# Lecture Notes: A Nanobody on a Heavy Metal-Binding Domain-Containing Protein

The target is a heavy metal-binding domain-containing protein from unclassified Gammaproteobacteria.

Target sequence: MAVALLIAFTPHQNFLPKGIVLPAKITRAPISPDQVTIYNQAPSGDFTRLGDIHIEQAFTVLNAQTKDLLIQKVKDMAASIGANGVIVTLLVPSKQLRPMIIFYGAAIYSPSQTTGSKK

Starting nanobody, the first reference: QVQLVETGGGLVQPGGSLRLSCAASGFTFSSYIMGWARQVPGKGLEWVSYINRGGTTIYQDSVKGRFTISRDNAKSTVYLQMNSLKPEDTAVYYCATNNFDIDSDDFIESWGQGTQVTVSS

Co-folded model of the target and the binder:
Amino acid sequence: MAVALLIAFTPHQNFLPKGIVLPAKITRAPISPDQVTIYNQAPSGDFTRLGDIHIEQAFTVLNAQTKDLLIQKVKDMAASIGANGVIVTLLVPSKQLRPMIIFYGAAIYSPSQTTGSKK
Amino acid sequence: QVQLVETGGGLVQPGGSLRLSCAASGFTFSSYIMGWARQVPGKGLEWVSYINRGGTTIYQDSVKGRFTISRDNAKSTVYLQMNSLKPEDTAVYYCATNNFDIDSDDFIESWGQGTQVTVSS
Repeated sequence: MAVALLIAFTPHQNFLPKGIVLPAKITRAPISPDQVTIYNQAPSGDFTRLGDIHIEQAFTVLNAQTKDLLIQKVKDMAASIGANGVIVTLLVPSKQLRPMIIFYGAAIYSPSQTTGSKK
Repeated sequence: QVQLVETGGGLVQPGGSLRLSCAASGFTFSSYIMGWARQVPGKGLEWVSYINRGGTTIYQDSVKGRFTISRDNAKSTVYLQMNSLKPEDTAVYYCATNNFDIDSDDFIESWGQGTQVTVSS
């Protein structure tokens, strides 16, 4: 080889979701991420808002793996403040803005609602 | 086929108001998130406001309190009421939509052609 090729994988962090939790004043003890349900619209029944979740995620291909990484991050962040639900407020996966997903969600606790987004 | 057509742009003085409209066709409007983004001269494209299927809204901090997004599902139309306009709001405003769903494997994204808003003395 006449030229040393520097092979740098695209940094793993560039394709992993990065985000923050903005807790409300009252949160709950952490739970398992597996107990978190993601809602495309507010669930029926009563619920308490525990905070907001903001995530940005770069991608090269918008596919099932990209979505699964986002979903796992959402569940991890919600569970960290005891939320068993997240209502999607904004989800903008776009190549037009730049190749990234912008996710905003309301982290909630719903004592009666576990069935509204099963499967 | 999906179409988004923006109207209501124009020239307005600082402190003025405009109402943008985006007429949508070719999809089940009530099932889509609707929103506005803008291309500011010399800057990149940035989101402005979105409204989800259930009517929940969010705003970029720079427009919060001045802009109001709304939707009329019966008319397949989303609106952006822009009050207290500033020179910094000068941009091409694009209507945008997607049907991306946590439960769905399909992704559809659509954008309008844009409408110019100019805020100048």

Every structure and binding outcome below was computed by a prediction model, not measured. Residues are numbered sequentially along each chain, not by an antibody scheme.

## CDR3: positions 98, 101 and 103

The first mutant carried two CDR3 replacements, N98D and D103V. In the reference, the N98 side chain hydrogen-bonded to the backbone of the target's L91, while D103 only came near the target's K67. By the model's reckoning, the N98D, D103V mutant was a weaker binder than the reference, which stayed in place. Neither new side chain could be placed with confidence. Aspartate brings a negative charge where a neutral amide had been, which may have disturbed the bond at 98, but D103V could also have contributed.

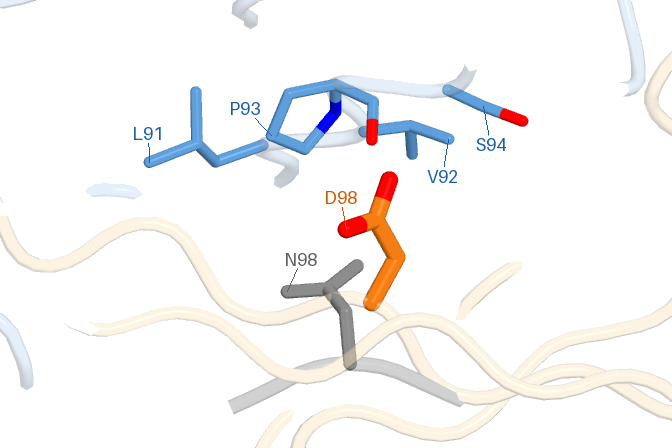
N98D laid onto the earlier design's pose, with the old side chain in gray, the new one in orange and the target's L91, V92, P93 and S94 in blue. Dashes in these pictures mark polar contacts in a single prediction; the discussion ignores those that don't recur across predictions.

The next mutant paired N98D with D101T. D101, also in CDR3, had hydrogen-bonded to the target's N40. Together, N98D and D101T were predicted to render the binder less potent at binding the target, so the reference was kept. The model settled on no reliable position for either residue. Threonine is shorter than aspartate and uncharged, so it may have been unable to replace the contact with N40.

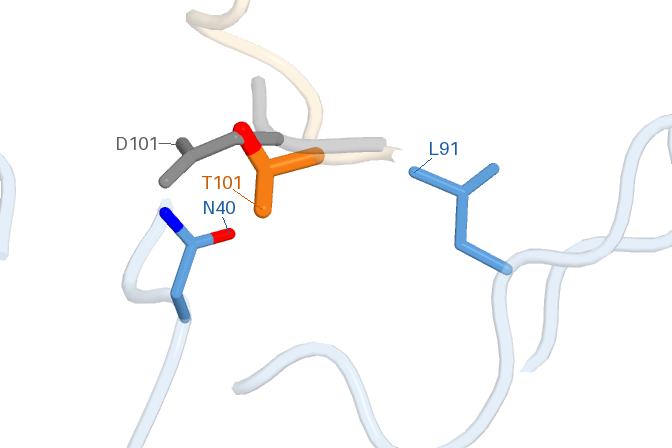
D101T in close-up, with the target's N40 and L91.

## CDR2 and CDR3 side by side

This mutant joined N52T in CDR2 to I102L in CDR3. N52 had lightly touched the target's V88 and T89. I102 had rested against the target's I38 and I71, and its backbone had hydrogen-bonded to K67. Introduced into the reference, N52T and I102L produced a predicted loss in binding to the target, and neither was retained. The new contacts were left unresolved. Threonine lacks asparagine's amide, which may have mattered at 52, but the pair does not show which replacement did the harm.

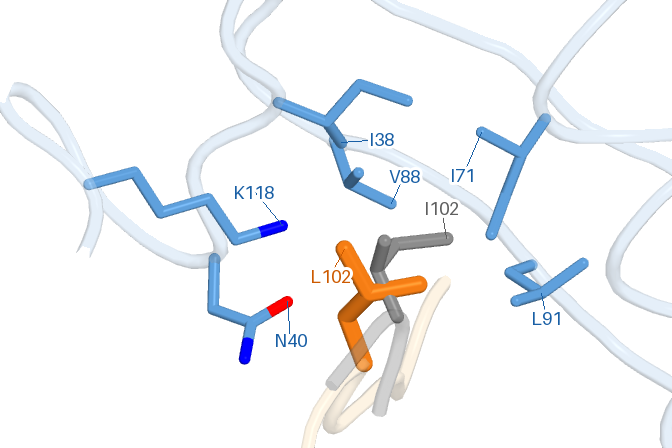
I102L in close-up, with the target's I38, N40, I71, V88, L91 and K118.

Next came Y50R in CDR2 with D101Y in CDR3. Y50 had lain against the target's L90 and V92, and D101 had held its hydrogen bond to N40. When you put Y50R and D101Y into the binder, predicted affinity for the target fell, and the reference remained unchanged. The model was unsure where either new side chain went. A likely problem is arginine's positive charge, a poor match for the greasy L90 and V92.

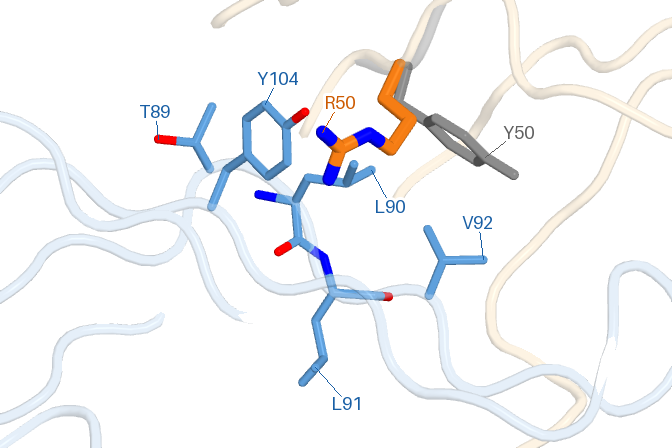
Y50R laid onto the earlier design's pose, with the target's T89, L90, L91, V92 and Y104.

Another mutant combined I58N in CDR2 with N98F in CDR3. I58 had made contact with the target's L90 and Y104, while N98 had bonded to the backbone of L91. By the model's reckoning, the I58N, N98F mutant was a weaker binder than the reference, so both replacements were dropped. Their contacts remained uncertain. The swap put a polar side chain beside L90 and removed the amide at 98, and either change could plausibly have cost binding.

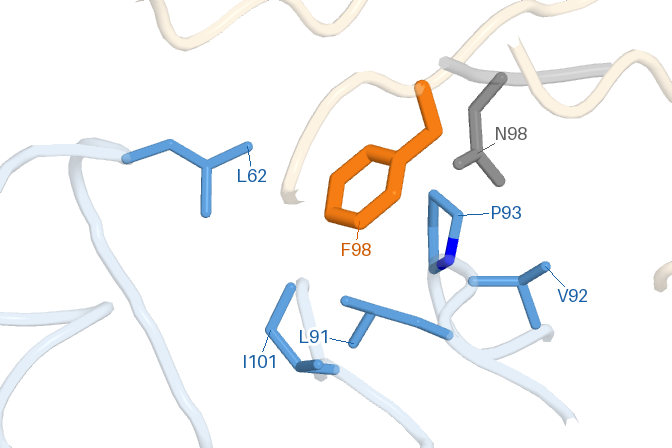
N98F in close-up, with the target's L62, L91, V92, P93 and I101.

## CDR3: positions 98 and 100

Here a single CDR3 residue changed: F100Y. F100 had packed against the target's K67, L91 and P93. The model predicted that F100Y rendered the binder far more potent at binding the target, and Y100 was carried forward in a new reference.

Y100 kept its contacts with L91 and P93, and exchanged K67 for L62. Nearby, the N98 side chain now bonded to the backbone of P93 instead of L91, I102 gained L91, and F107 gained K95. D101 lost its bond to N40. Tyrosine keeps the aromatic ring and adds a hydroxyl, which may suit this mixed surface, though the contacts alone do not explain so large a gain.

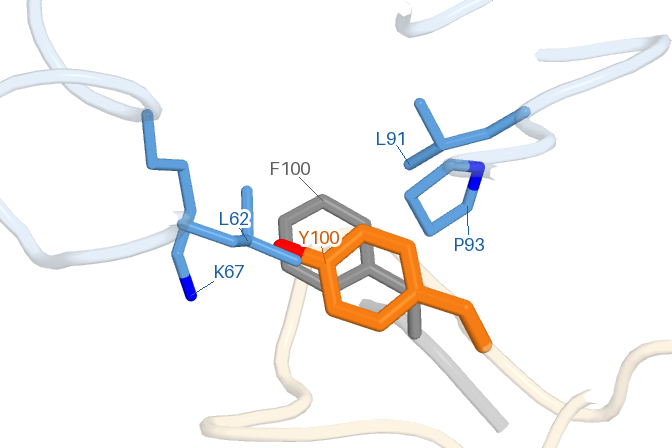
F100Y in close-up, with the target's L62, K67, L91 and P93.

On this new reference, N98G was tested alone. N98 was now touching the target's V92 as well as bonding to the backbone of P93. Introduced into the reference, N98G produced a large predicted loss in binding to the target and was not kept. No dependable pose emerged for G98. Glycine has no side chain to offer either contact, which is probably the main cost.

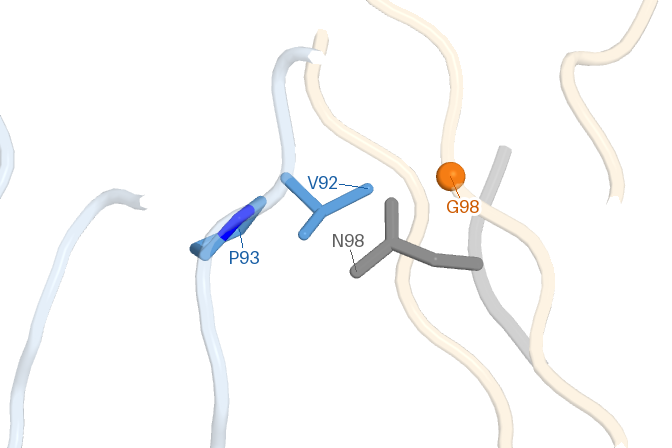
N98G in close-up, with the target's V92 and P93.

## Around the target's L90 and K67

This mutant held I33Q in CDR1 and T56S in CDR2. I33 had sat against the target's L90 and V92, and T56 had just reached T89. When you put I33Q and T56S into the binder, predicted affinity for the target fell sharply, and the reference stood. Neither replacement had a trustworthy placement. Glutamine's polar amide probably suits L90 and V92 less well than isoleucine does, though T56S was not tested separately.

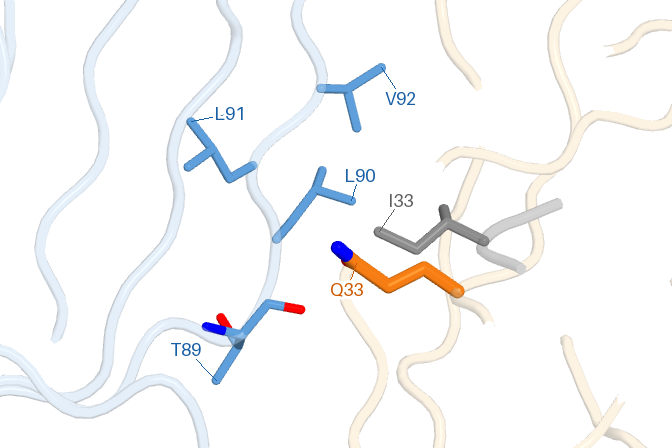
I33Q in close-up, with the target's T89, L90, L91 and V92.

Two CDR3 replacements followed, I102F and D105N. I102 had packed against the target's I71 and L91, with its backbone bonded to K67, and D105 had come close to K67. By the model's reckoning, the I102F, D105N mutant was a far weaker binder than the reference, which was left as it was. The new contacts could not be assigned. D105N removes a negative charge near a positive lysine, a plausible cost, but the bulkier F102 may equally have been at fault.

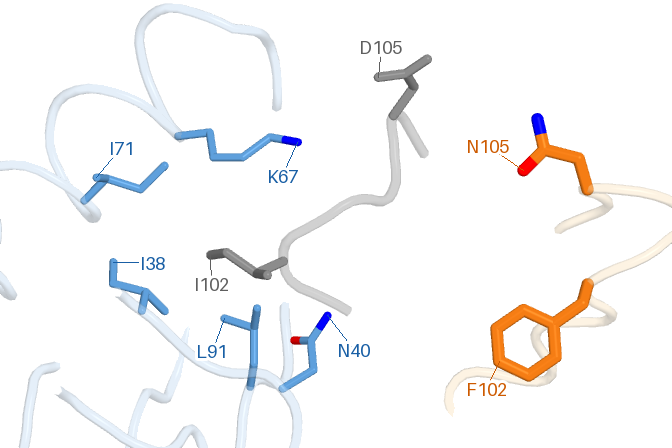
I102F and D105N laid onto the earlier design's pose, with the target's I38, N40, K67, I71 and L91.

I58F in CDR2 was then combined with I102L in CDR3. I58 had touched the target's L90 and Y104, and I102 had kept the contacts just described. The pair was predicted to render the binder more potent at binding the target, and F58 and L102 both joined the reference.

F58 held L90 and Y104 and added T89. L102 kept its backbone bond to K67 and its contact with L91, but gave up I71. Phenylalanine's larger surface may have helped at 58, though the pair leaves the credit undivided.

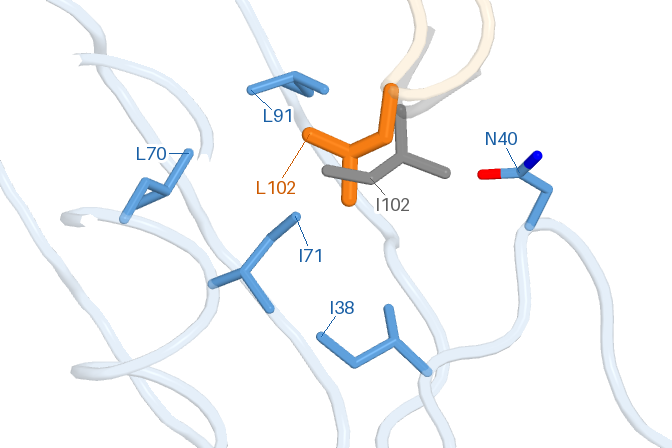
I102L in close-up, with the target's I38, N40, L70, I71 and L91.

The next CDR3 pair was N99K and D103S. N99 had made no lasting contact with the target, whereas D103 now hydrogen-bonded to N40. Introduced into the reference, N99K and D103S produced a predicted gain in binding to the target, and both were carried forward.

K99 still found no stable partner, and S103 merely approached K67, so the bond to N40 was gone. F107 picked up the target's S94. These contacts do not clearly explain the gain, and the two replacements cannot be separated.

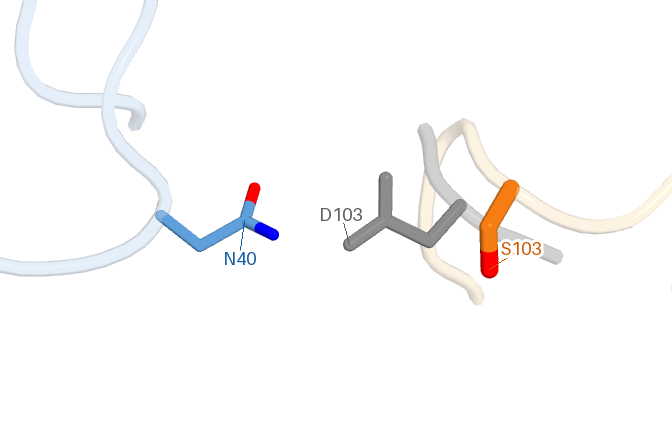
D103S in close-up, with the target's N40.

A further CDR3 mutant brought together N98S and L102V. N98 had been touching V92 and bonding to the backbone of P93, while L102 had lain on L91 with its backbone bonded to K67. When you put N98S and L102V into the binder, predicted affinity for the target fell steeply, and both were set aside.

V102 preserved the contacts of L102. S98 made only light contact with the target's L91, V92 and P93, and the binder's Y50 lost its contact with the target's I102. Serine is shorter than asparagine, so the change at 98 is the likelier cause, though the pair does not prove it.

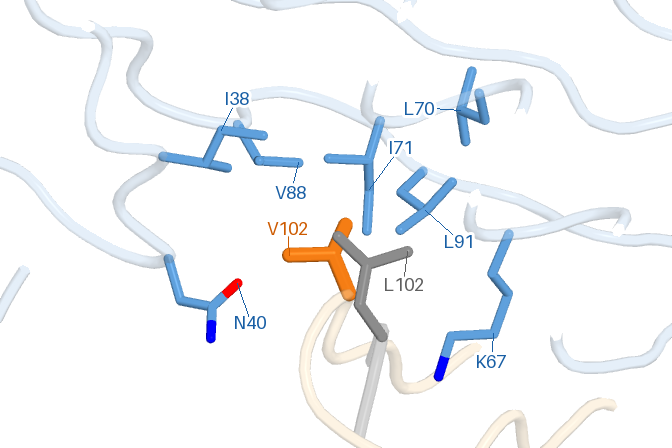
L102V in close-up, with the target's I38, N40, K67, L70, I71, V88 and L91.

## CDR1 position 33 and its CDR3 neighbors

I33V was a lone replacement in CDR1, where I33 rested on the target's L90 and V92. By the model's reckoning, the I33V mutant was about as good a binder as the reference, and I33 was retained. V33 kept L90 but lost V92. Valine is slightly smaller yet just as greasy, which may be why so little changed.

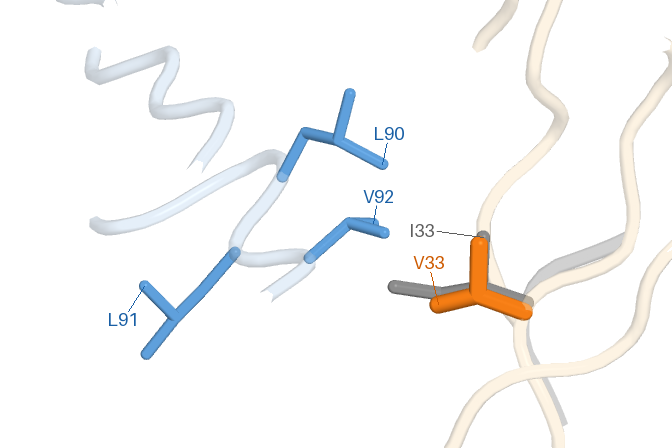
I33V in close-up, with the target's L90, L91 and V92.

Position 33 changed again, to I33T, this time with Y100W in CDR3. I33 had its usual contacts with L90 and V92, and Y100 packed against L62, L91 and P93. I33T and Y100W were predicted to render the binder less potent at binding the target, so neither replaced the residue in the reference.

T33 only grazed L90 and V92. W100 kept all of Y100's partners and added the target's K67 and I101, while F107 lost S94. Threonine is more polar than isoleucine and may fit this greasy patch less well, but tryptophan's share of the loss is unknown.

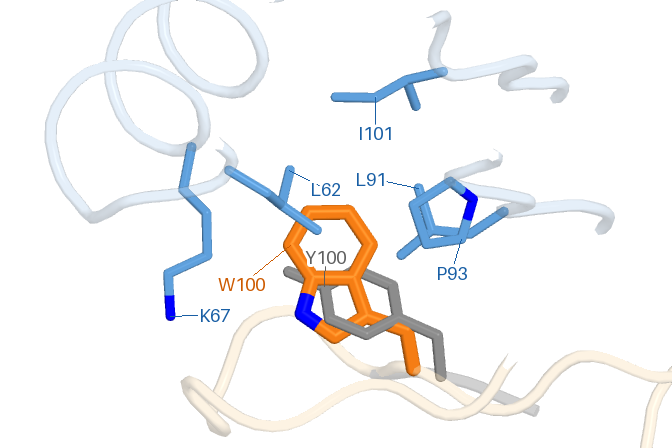
Y100W in close-up, with the target's L62, K67, L91, P93 and I101.

## CDR2 and the far end of CDR3

Y50V in CDR2 was paired with E109L in CDR3. Y50 had packed against the target's L90, V92 and I102. The E109 side chain had hydrogen-bonded to S94 and to the backbone of K95. Introduced into the reference, Y50V and E109L produced a large predicted loss in binding to the target, and the reference held its place. Neither new residue was positioned with any certainty. Leucine's side chain cannot form hydrogen bonds, a probable cost at 109, while the smaller V50 may have added its own.

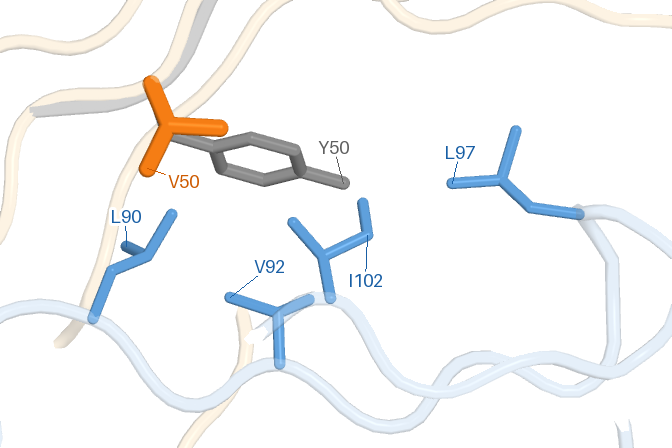
Y50V laid onto the earlier design's pose, with the target's L90, V92, L97 and I102.

The last mutant changed only CDR2, with N52Y. The N52 side chain had hydrogen-bonded to the backbone of the target's T89. When you put N52Y into the binder, predicted affinity for the target dropped heavily, and N52 was kept. The model offered no firm pose for Y52. Tyrosine lacks the amide and is much bulkier, so the bond to T89 was probably lost.

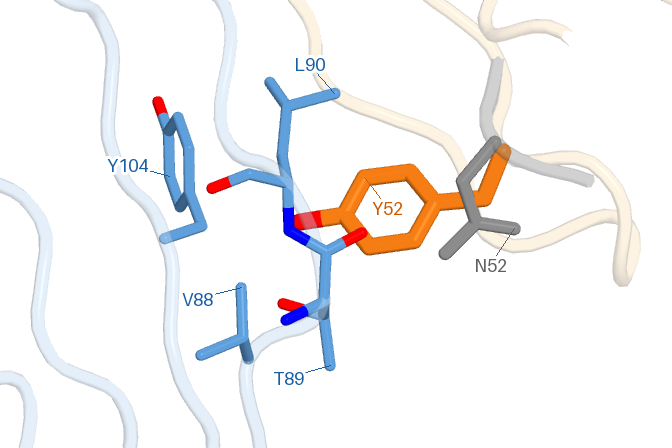
N52Y laid onto the earlier design's pose, with the target's V88, T89, L90 and Y104.

## The final design

The overall best was therefore the reference carrying I58F, N99K, F100Y, I102L and D103S. It was predicted to bind far more strongly than the starting nanobody, with a confidently modelled interface.

Final sequence: QVQLVETGGGLVQPGGSLRLSCAASGFTFSSYIMGWARQVPGKGLEWVSYINRGGTTFYQDSVKGRFTISRDNAKSTVYLQMNSLKPEDTAVYYCATNKYDLSSDDFIESWGQGTQVTVSS

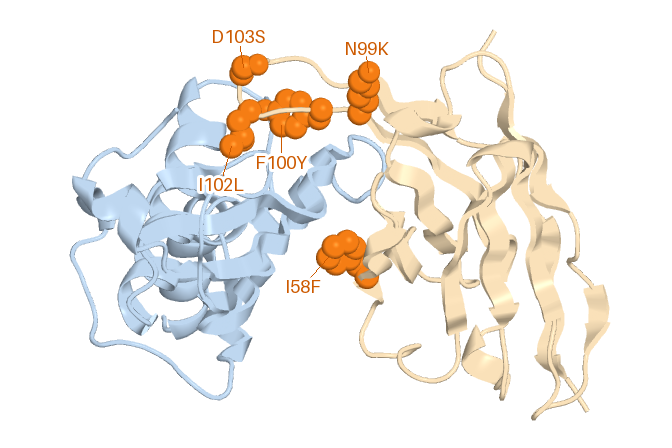
The whole final complex, with the target in pale blue, the binder in pale orange and the side chains that differ from the start as orange spheres.

## What this target wants from a binder

The target's central offering is a greasy strand, L90 to P93, with polar backbone within reach. The predictions favor a binder that meets both features.

Against L90 and V92, they favor isoleucine or valine at 33 and tyrosine at 50. Polar replacements at 33, and arginine or valine at 50, appeared only in losing pairs, so the case against each is suggestive. At 58, a large greasy side chain looks best: phenylalanine came with a gain and asparagine with a loss, each alongside another change.

Asparagine is strongly favored at 98 and 52, where its side chain bonds to the target's backbone. Glycine at 98 and tyrosine at 52 each did great harm alone. Aspartate, phenylalanine and serine at 98, and threonine at 52, also lost, but in company.

At 100, tyrosine clearly outperformed phenylalanine on its own. Tryptophan touched more of the target yet belonged to a losing pair, a reminder that more contact need not mean better predicted binding. At 102, leucine is acceptable, but it appeared in one losing pair and one winning pair, so its own value is unsettled.

Near the target's K67, an acid at 105 is sensible, since D105 forms a salt bridge there in the final model. Glutamate at 109 is likewise worth keeping for S94 and K95. A bond to N40 seems dispensable: two gains came as such a bond was lost. The framework residues L45, W47 and W111 also line the modelled interface, but they were never varied, so their importance remains untested.